A surface that mixes charged side chains with aromatic rings poses two chemical problems at once: a binder must pair the charges, and it must cover the rings without stranding polar groups away from water. The DUF1722 domain-containing protein from Paenibacillus presented such a surface, with helices bearing arginine, lysine and glutamate among several tyrosines. All structures and binding outcomes described here came from computation, not from experiment.

The target sequence was: MNKHDNPSQRHKLSDIRRSTEQLWAGVKYDIMARGYRYYKEITTQFGQAESLADYEQIRVALSDIQHRIPYSQAGLRTSMQHMWGYVSKKVSQEERAHYEALTQGWQHIPYREAHYSASYLPEAFLPVVQWLALIADQYKVSYLQNTFKYGFLGRTSR

The starting design, a 74-residue minibinder, was: MSYVENLFKALGLDPDDEDAVFYEEELFGDYGDELEAEGVTTKAQLIAFLRRRIAAGDPEAYMLRRVIEFLEAQ

Modelled complex:
């Protein structure tokens, strides 16, 4: 059956599911950066979703997390590791060394001394996020380009 | 070109199909290295890989099921 042949109400549910999954792909790493448990809460909701209302609830949950839940150091480290996986085989040896230099010392940042916000990245993570956004553009990694379009809004450059 | 991008191309998936592009990108970042290490080159091998990840409790199991459904519909 051709995807351009969508006159029925089953195709309406399929369209909303698809658009909600695409939204999730764009915000997944921003939400993970706030805590792995929030990432798991959303994936559990997707696994249980059957109706239009279920997908609307997921959209509400995504927006709520992004507006209320501060970034966390553990979440940012985990999220950065996943995002790095999108480019780590594409970058030059010099660029890999630069990533390592930008992430040097993360393992020594005390959790209690970091200033975290729902709206802005902590200063310790701003340089590597800004750099990854440039690398995503340079290597045309659309998944990460979308990640930085819909998440990490406290970043000062694009 | 990534391993997954080359795999999808070899499977005859249309690069202008929005679902094919989306699923290729979903698999690339988190599964690309493992798919390459296991030498996954066929549709059957890919589906078997995805089913093993689902059985192991992958948190993205819902997405992996969507990819299987997509591949089986091709």
């Amino acid at each position: 059956m051709n995807k351009h042949d969508n006159p029925s109400q089953r195709h309406k549910l399929s369209d909303i599911r698809r658009s909600t999954e695409q939204l999730w792909a764009g915000v997944k790493y921003d939400i993970m950066a706030r805590g792995y448990r929030y990432y798991k809460e959303i994936t559990t909701q997707f696994g249980q979703a059957e109706s239009l209302a279920d997908y609307e609830q997921i959209r509400v949950a995504l927006s709520d997390i992004q507006h209320r839940i501060p970034y966390s150091q553990a979440g940012l480290r985990t999220s950065m590791q996943h995002m790095w996986g999108y480019v780590s085989k594409k970058v030059s040896q010099e660029e890999r060394a630069h990533y390592e230099a930008l992430t040097q010392g993360w393992q020594h940042i005390p959790y209690r001394e970091a200033h975290y916000s729902a709206s802005y990245l902590p200063e310790a993570f701003l340089p590597v996020v800004q750099w990854l956004a440039l690398i995503a553009d340079q290597y045309k990694v659309s998944y990460l380009q979308n990640t930085f379009k819909y998440g990490f809004l406290g970043r000062t450059s694009r | 070109m990534s391993y997954v991008e080359n795999l999808f191309k070899a499977l005859g998936l249309d690069p202008d199909d929005e679902d094919a592009v989306f699923y290729e990108e979903e698999l690339f970042g988190d599964y690309g290295d493992e798919l390459e290490a296991e030498g996954v080159t066929t549709k059957a091998q890919l589906i078997a890989f995805l089913r093993r990840r689902i059985a192991a409790g992958d948190p993205e199991a819902y997405m992996l099921r969507r990819v299987i459904e997509f591949l089986e519909a091709q």

The binder met the target mainly through helix 2, helix 4 and a loop holding positions 59 and 60. Each mutant was made from, and compared with, the best design so far. Mutations always refer to the binder.

The first mutant combined E26->R in helix 2 with E60->R in the loop. Both glutamates had formed salt bridges with target K28, while E26 hydrogen-bonded to target Y143 and E60 to target Y39. Predicted affinity was far lower, and no reliable pose emerged. Two positive charges beside a lysine probably replaced attraction with repulsion.

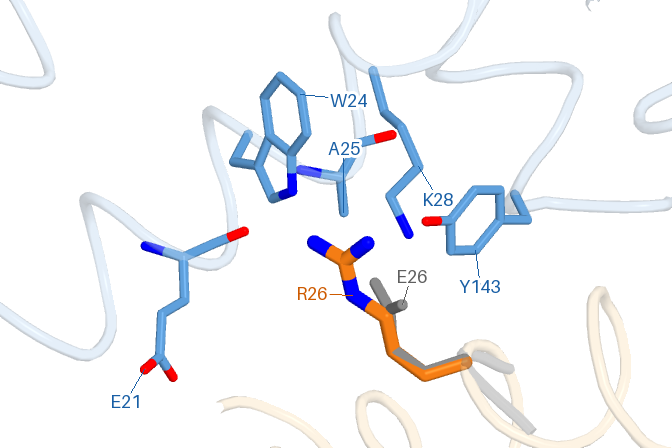
E26->R, overlaid on the earlier pose near target K28 and Y143, with the old side chain gray, the new one orange and target residues blue. The close-ups each come from a single predicted structure, whose polar contacts are dashed; the description keeps to bonds found in a majority of the models.

Next came F22->A, in helix 2, with E60->N. F22 had rested against target Q22 and A25, and E60 had paired with target K28. This mutant was predicted to bind much worse and could not be placed with confidence. Alanine gave up nonpolar surface and asparagine gave up charge, and either loss could have been responsible.

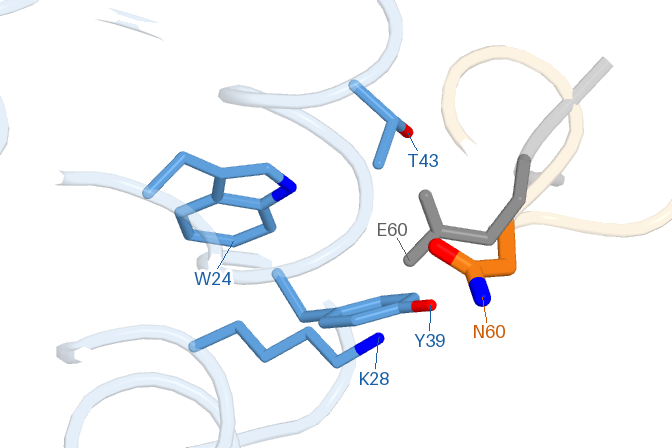
E60->N near target W24, K28, Y39 and T43.

M1->D, F22->L and Y23->W were made together. Of the old residues, only F22 had held steady contacts, with target Q22 and A25. Modelled binding came out stronger, and all three mutations were carried forward. L22 lay against target S142 and Y143, while D1 and W23 made no lasting contact. Binder E25 traded a hydrogen bond to target S142 for packing on target Y86 and V141. Leucine may have let helix 2 settle better, although its effect was not isolated.

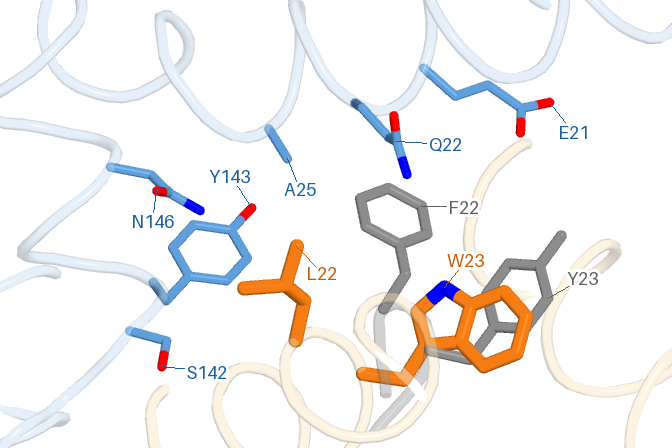
F22->L and Y23->W near target E21, Q22, A25, S142 and Y143.

In the following mutant, F28->Y accompanied E60->M. F28, in helix 2, had lain along target K89 and K90, and E60 had engaged target K28 and Y39. Weaker binding was expected, and the pose was uncertain. Methionine could not form the salt bridge, a plausible cause, though the added hydroxyl at 28 may also have mattered.

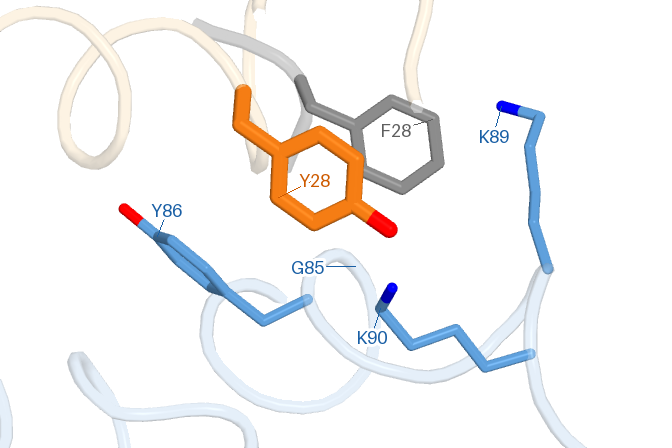
F28->Y near target G85, Y86, K89 and K90.

Y62->L changed a single residue of helix 4, one that had hydrogen-bonded to target E21 and packed against both it and target F46. Predicted binding moved sharply downward, leaving no dependable pose. Leucine is hydrophobic but has neither ring nor hydroxyl, so the position apparently needed tyrosine's shape, its hydrogen bond or both.

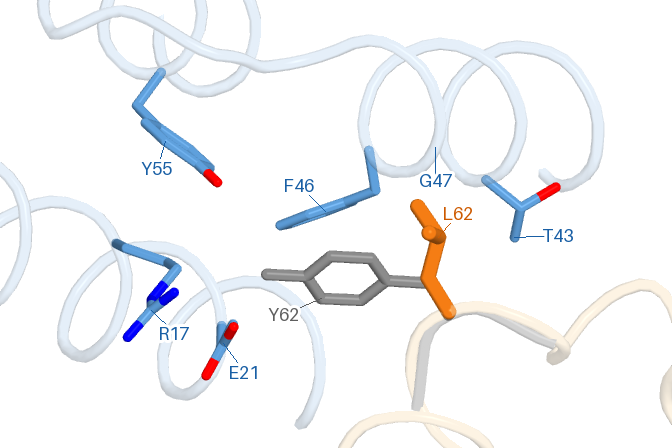
Y62->L, overlaid on the earlier pose near target E21, T43 and F46.

E18->D and L22->S both fell in helix 2. E18 had only grazed target Q22 and N146, whereas L22 had packed against target S142 and Y143. In silico, this looked like a major downgrade, with no convincing placement. Serine, like alanine earlier, may have been too small to supply the packing at 22.

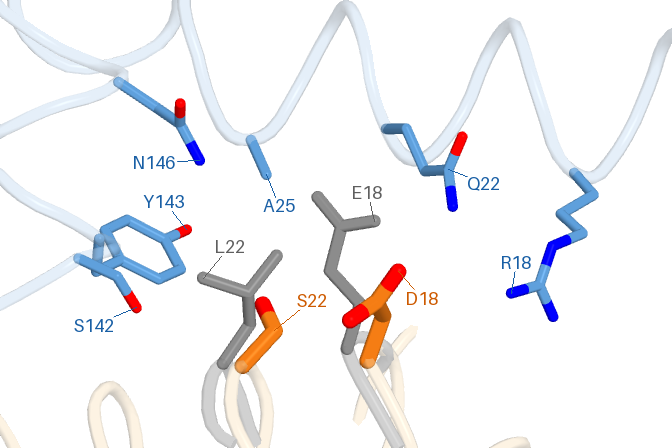
L22->S and E18->D near target R18, Q22, S142 and Y143.

D30->M was then paired with E60->R. D30, in helix 2, had hydrogen-bonded to target Y29 and H82, and E60 had neutralized target K28. Computed affinity was much lower, and the complex was poorly defined. Methionine removed a good hydrogen-bond acceptor, and arginine presumably again opposed the lysine.

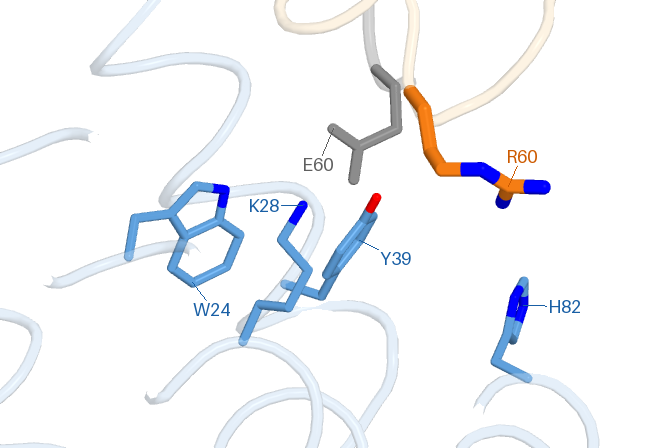
E60->R near target W24, K28 and Y39.

Another mutant carried L22->M and E25->P. L22 had contacted target S142 and Y143, and E25, in mid-helix, had hydrogen-bonded to their backbone while packing on them and on target Y86 and V141. It was predicted to bind far worse, without a credible pose. Proline lacks the amide hydrogen that a helix needs and probably distorted helix 2, so methionine could not be judged separately.

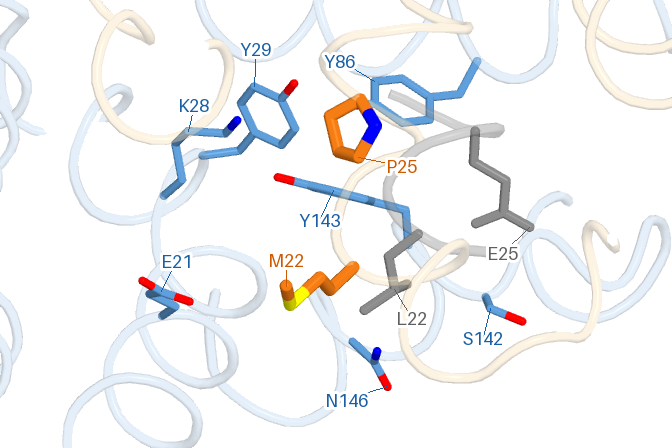
E25->P and L22->M, overlaid on the earlier pose near target Y86, S142 and Y143.

D30->N and E60->D altered the acids that had reached target Y29 and H82, and target K28 and Y39, respectively. Modelled binding came out much weaker, and no pose was trustworthy. Asparagine kept the shape but lost the charge, while aspartate kept the charge but lost a methylene. The result suggested that charge at 30, reach at 60 or both mattered.

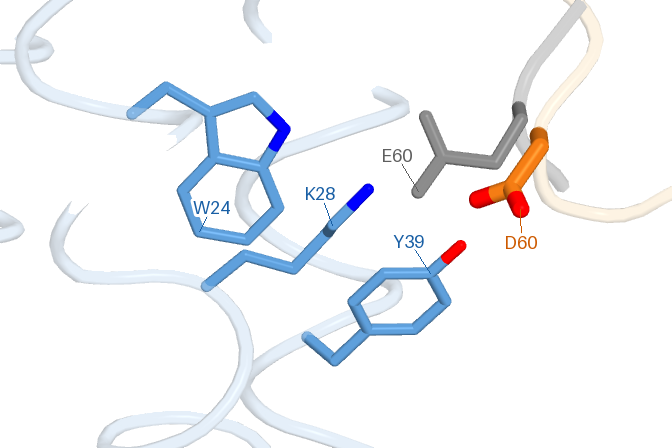
E60->D, overlaid on the earlier pose near target W24, K28 and Y39.

D19->W was combined with Y62->V. D19, in helix 2, had formed a salt bridge with target R18 and a hydrogen bond with target Q22, and Y62 had contacted target E21 and F46. Far weaker binding was expected, with no settled pose. Since replacing Y62 alone had been so costly, valine was a sufficient explanation, though tryptophan may have contributed.

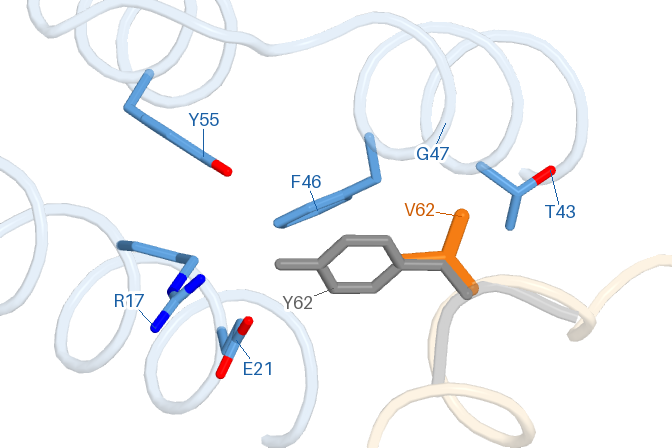
Y62->V, overlaid on the earlier pose near target E21, T43 and F46.

S2->D and E25->Q followed. S2 had no steady target contact, and E25 had lain against target Y86 and the stretch from V141 to Y143. Predicted binding moved upward, and both mutations were kept. Q25 hydrogen-bonded to target S142 and packed on target Y143, while D2 stayed clear. Binder L22 shifted to target Q22, W23 reached target E21, and Y62 reached target G47. A neutral amide, able to donate as well as accept hydrogen bonds, may have suited this uncharged patch, although D2 could share the credit.

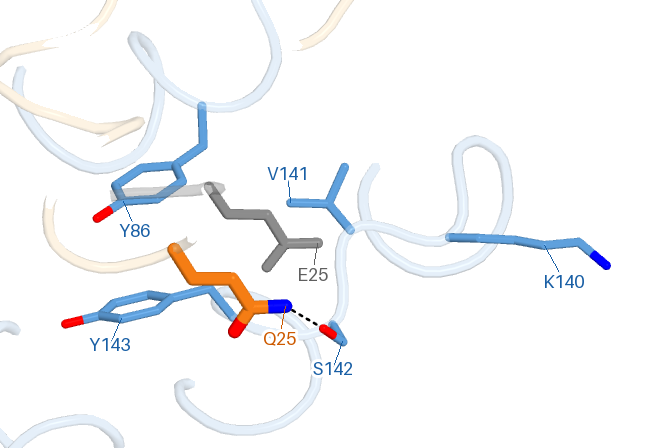
E25->Q near target Y86, V141, S142 and Y143.

E26->L and D30->H replaced two acids of helix 2. E26 had bound target K28 and Y143, and D30 had hydrogen-bonded to target H82. The calculation pointed to a downgrade. L26 still packed on target Y143 but lost the salt bridge and hydrogen bond, and H30 bonded to target Y29 instead. Packing alone seemed a poor substitute for the polar contacts.

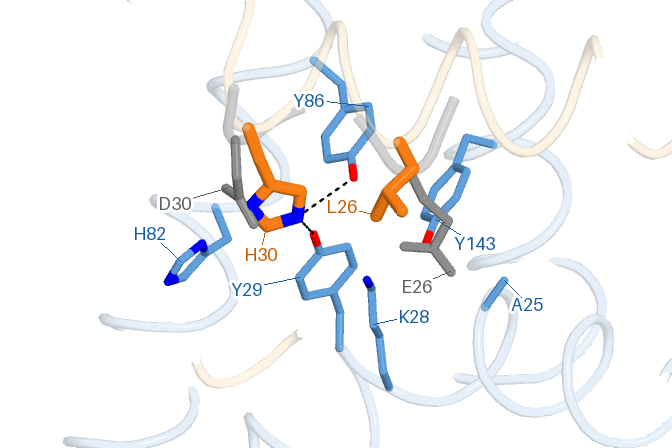
E26->L and D30->H near target K28, Y29, H82 and Y143.

The next mutant carried E18->K, Q25->S and G29->I, all in helix 2. E18 had brushed target Q22, Q25 had bonded to target S142, and G29 had lightly touched target Y86. Predicted affinity was far lower. K18 remained peripheral, S25 lost the hydrogen bond, and I29 pressed on target G85 and Y86. The binder shifted, breaking the links from its D30 to target H82 and its E60 to target K28. Added bulk at 29 may have wedged the helix away.

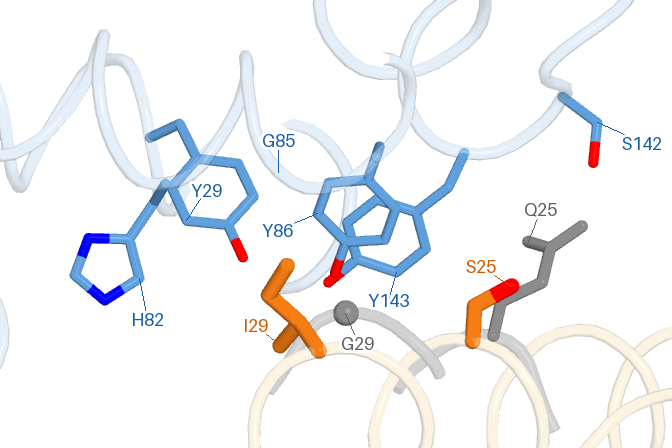
Q25->S and G29->I near target G85, Y86, S142 and Y143.

F28->N, made alone, replaced a ring that by then packed against target Y86. The mutant was predicted to bind better and became the best design so far. N28 made only slight contact with that tyrosine, so the contacts did not explain the gain. The ring was evidently dispensable, and a small polar residue may have suited this position near target K89 and K90.

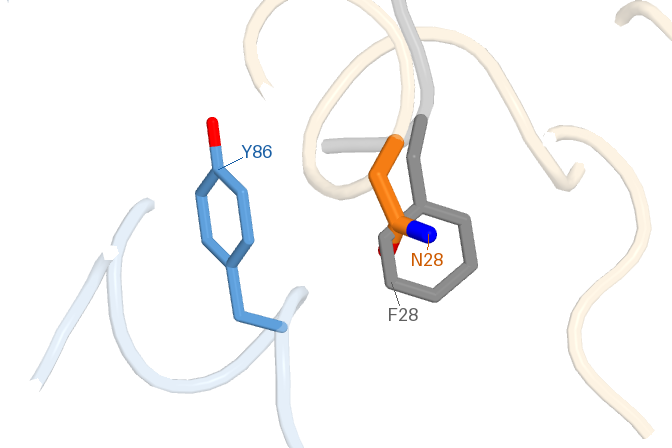
F28->N beside target Y86.

P59->V, in the loop, came with E69->A, in helix 4. P59 had rested on target K40, and E69 had no lasting contact. Computed binding came out stronger, and both were carried forward. V59 packed against target Y39, while A69 remained out of contact. Valine may have offered that ring a better nonpolar partner, though alanine's preference for helices could also have helped.

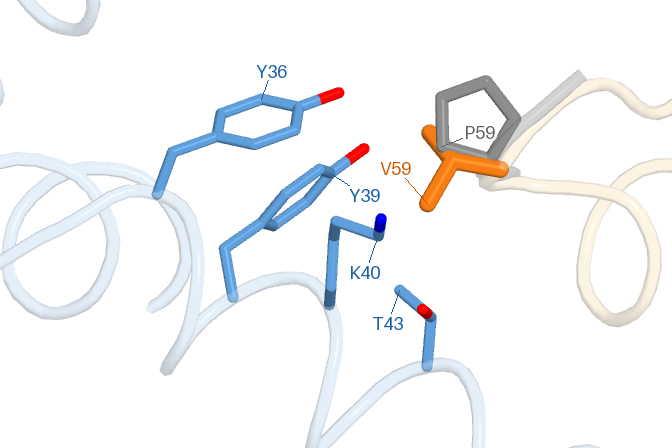
P59->V near target Y36, Y39, K40 and T43.

G29->K was paired with E36->N in helix 2. G29 had skimmed target G85 and Y86, and E36 had formed a salt bridge with target K89. Much weaker binding was expected. K29 packed on the same two residues and hydrogen-bonded to target H82, which binder D30 released, while N36 lost contact. As with isoleucine, a side chain at 29 seemed to disturb its neighbors despite making contacts of its own.

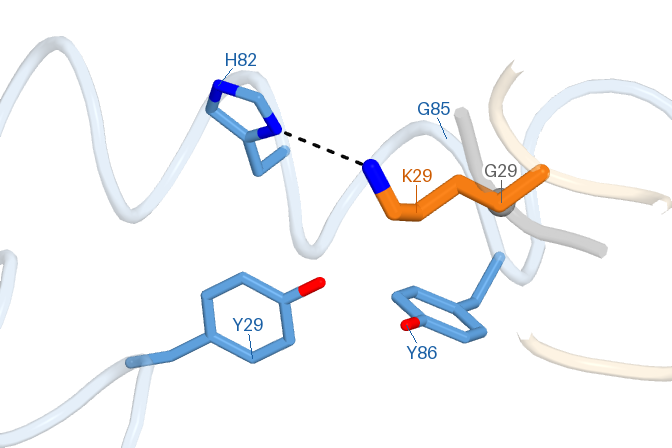
G29->K near target Y29, H82, G85 and Y86.

D19->Q, E36->D and Y62->R were introduced together. The acids had paired with target R18 and K89, respectively, and Y62 had contacted target E21, F46 and G47. Modelled binding moved steeply downward, and no reliable pose remained. Arginine could in principle pair with target E21, but it probably could not reproduce the fit of the tyrosine ring.

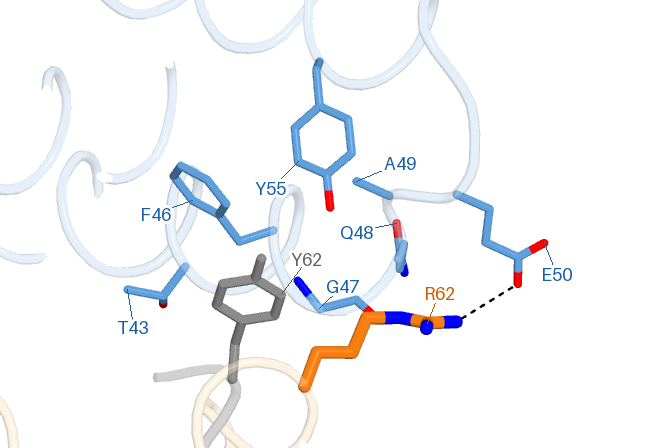
Y62->R near target T43, F46, G47 and Y55.

D19->Q then appeared with E36->W, again replacing the partners of target R18 and K89. In silico, the change looked about neutral, and the best design so far was retained. Q19 packed against target R18, and W36 made no steady contact. Both salt bridges thus appeared expendable, perhaps because they were exposed to water. This pointed to positions 29 and 62 as the likelier culprits in the preceding two mutants.

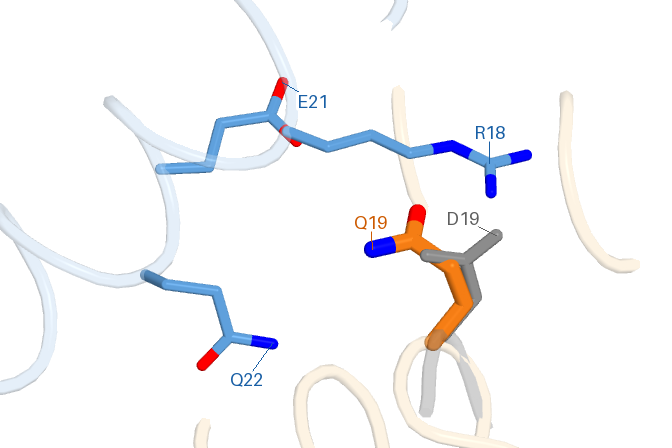
D19->Q near target R18, E21 and Q22.

E26->M, D30->S and Y62->V were also combined. E26 had engaged target K28 and Y143, D30 target H82, and Y62 target E21, F46 and G47. Predicted affinity was far lower. In a shifted pose, M26 packed on target Y143, S30 barely reached target Y29 and Y86, and V62 packed on target E21 and F46. The salt bridge and hydrogen bonds of the old side chains were gone, probably accounting for the decline.

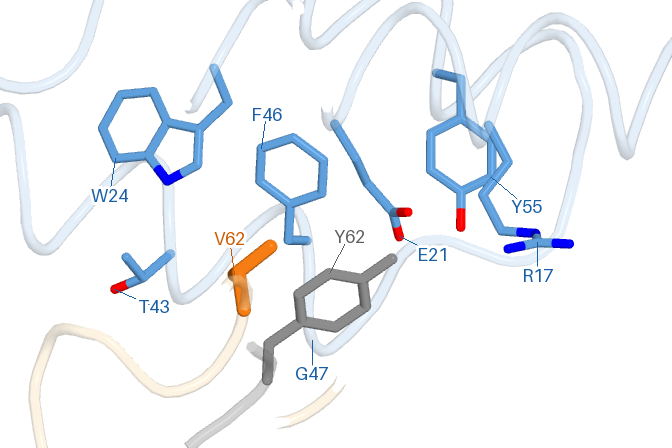
Y62->V, overlaid with neighboring target residues E21, T43, F46 and G47.

The best design overall carried M1->D, S2->D, F22->L, Y23->W, E25->Q, F28->N, P59->V and E69->A. It had a confidently modelled interface and was predicted to bind far better than the starting design.

Its sequence was: DDYVENLFKALGLDPDDEDAVLWEQELNGDYGDELEAEGVTTKAQLIAFLRRRIAAGDVEAYMLRRVIAFLEAQ

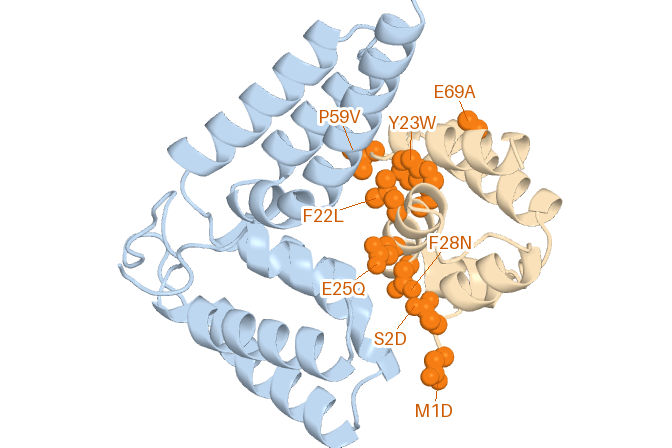
The final complex, with the target pale blue, the binder pale orange and side chains that differ from the start as orange spheres.

The predictions favored a binder with tyrosine at 62, packed against target F46 and hydrogen-bonded to target E21. They also favored glutamates at 26 and 60, pairing with target K28 and bonding to target Y143 and Y39, and aspartate at 30 facing target H82, although these acids were only ever changed alongside other residues. Around this core, the preferred design offered leucine at 22, tryptophan at 23 and valine at 59 for packing, glutamine at 25 for target S142, and a small polar residue at 28. The acids at 19 and 36 appeared optional. The predictions argued against replacing binder Y62, placing positive charge near target K28, shrinking position 22, putting proline within helix 2, or adding bulk where binder G29 approached target G85 and Y86.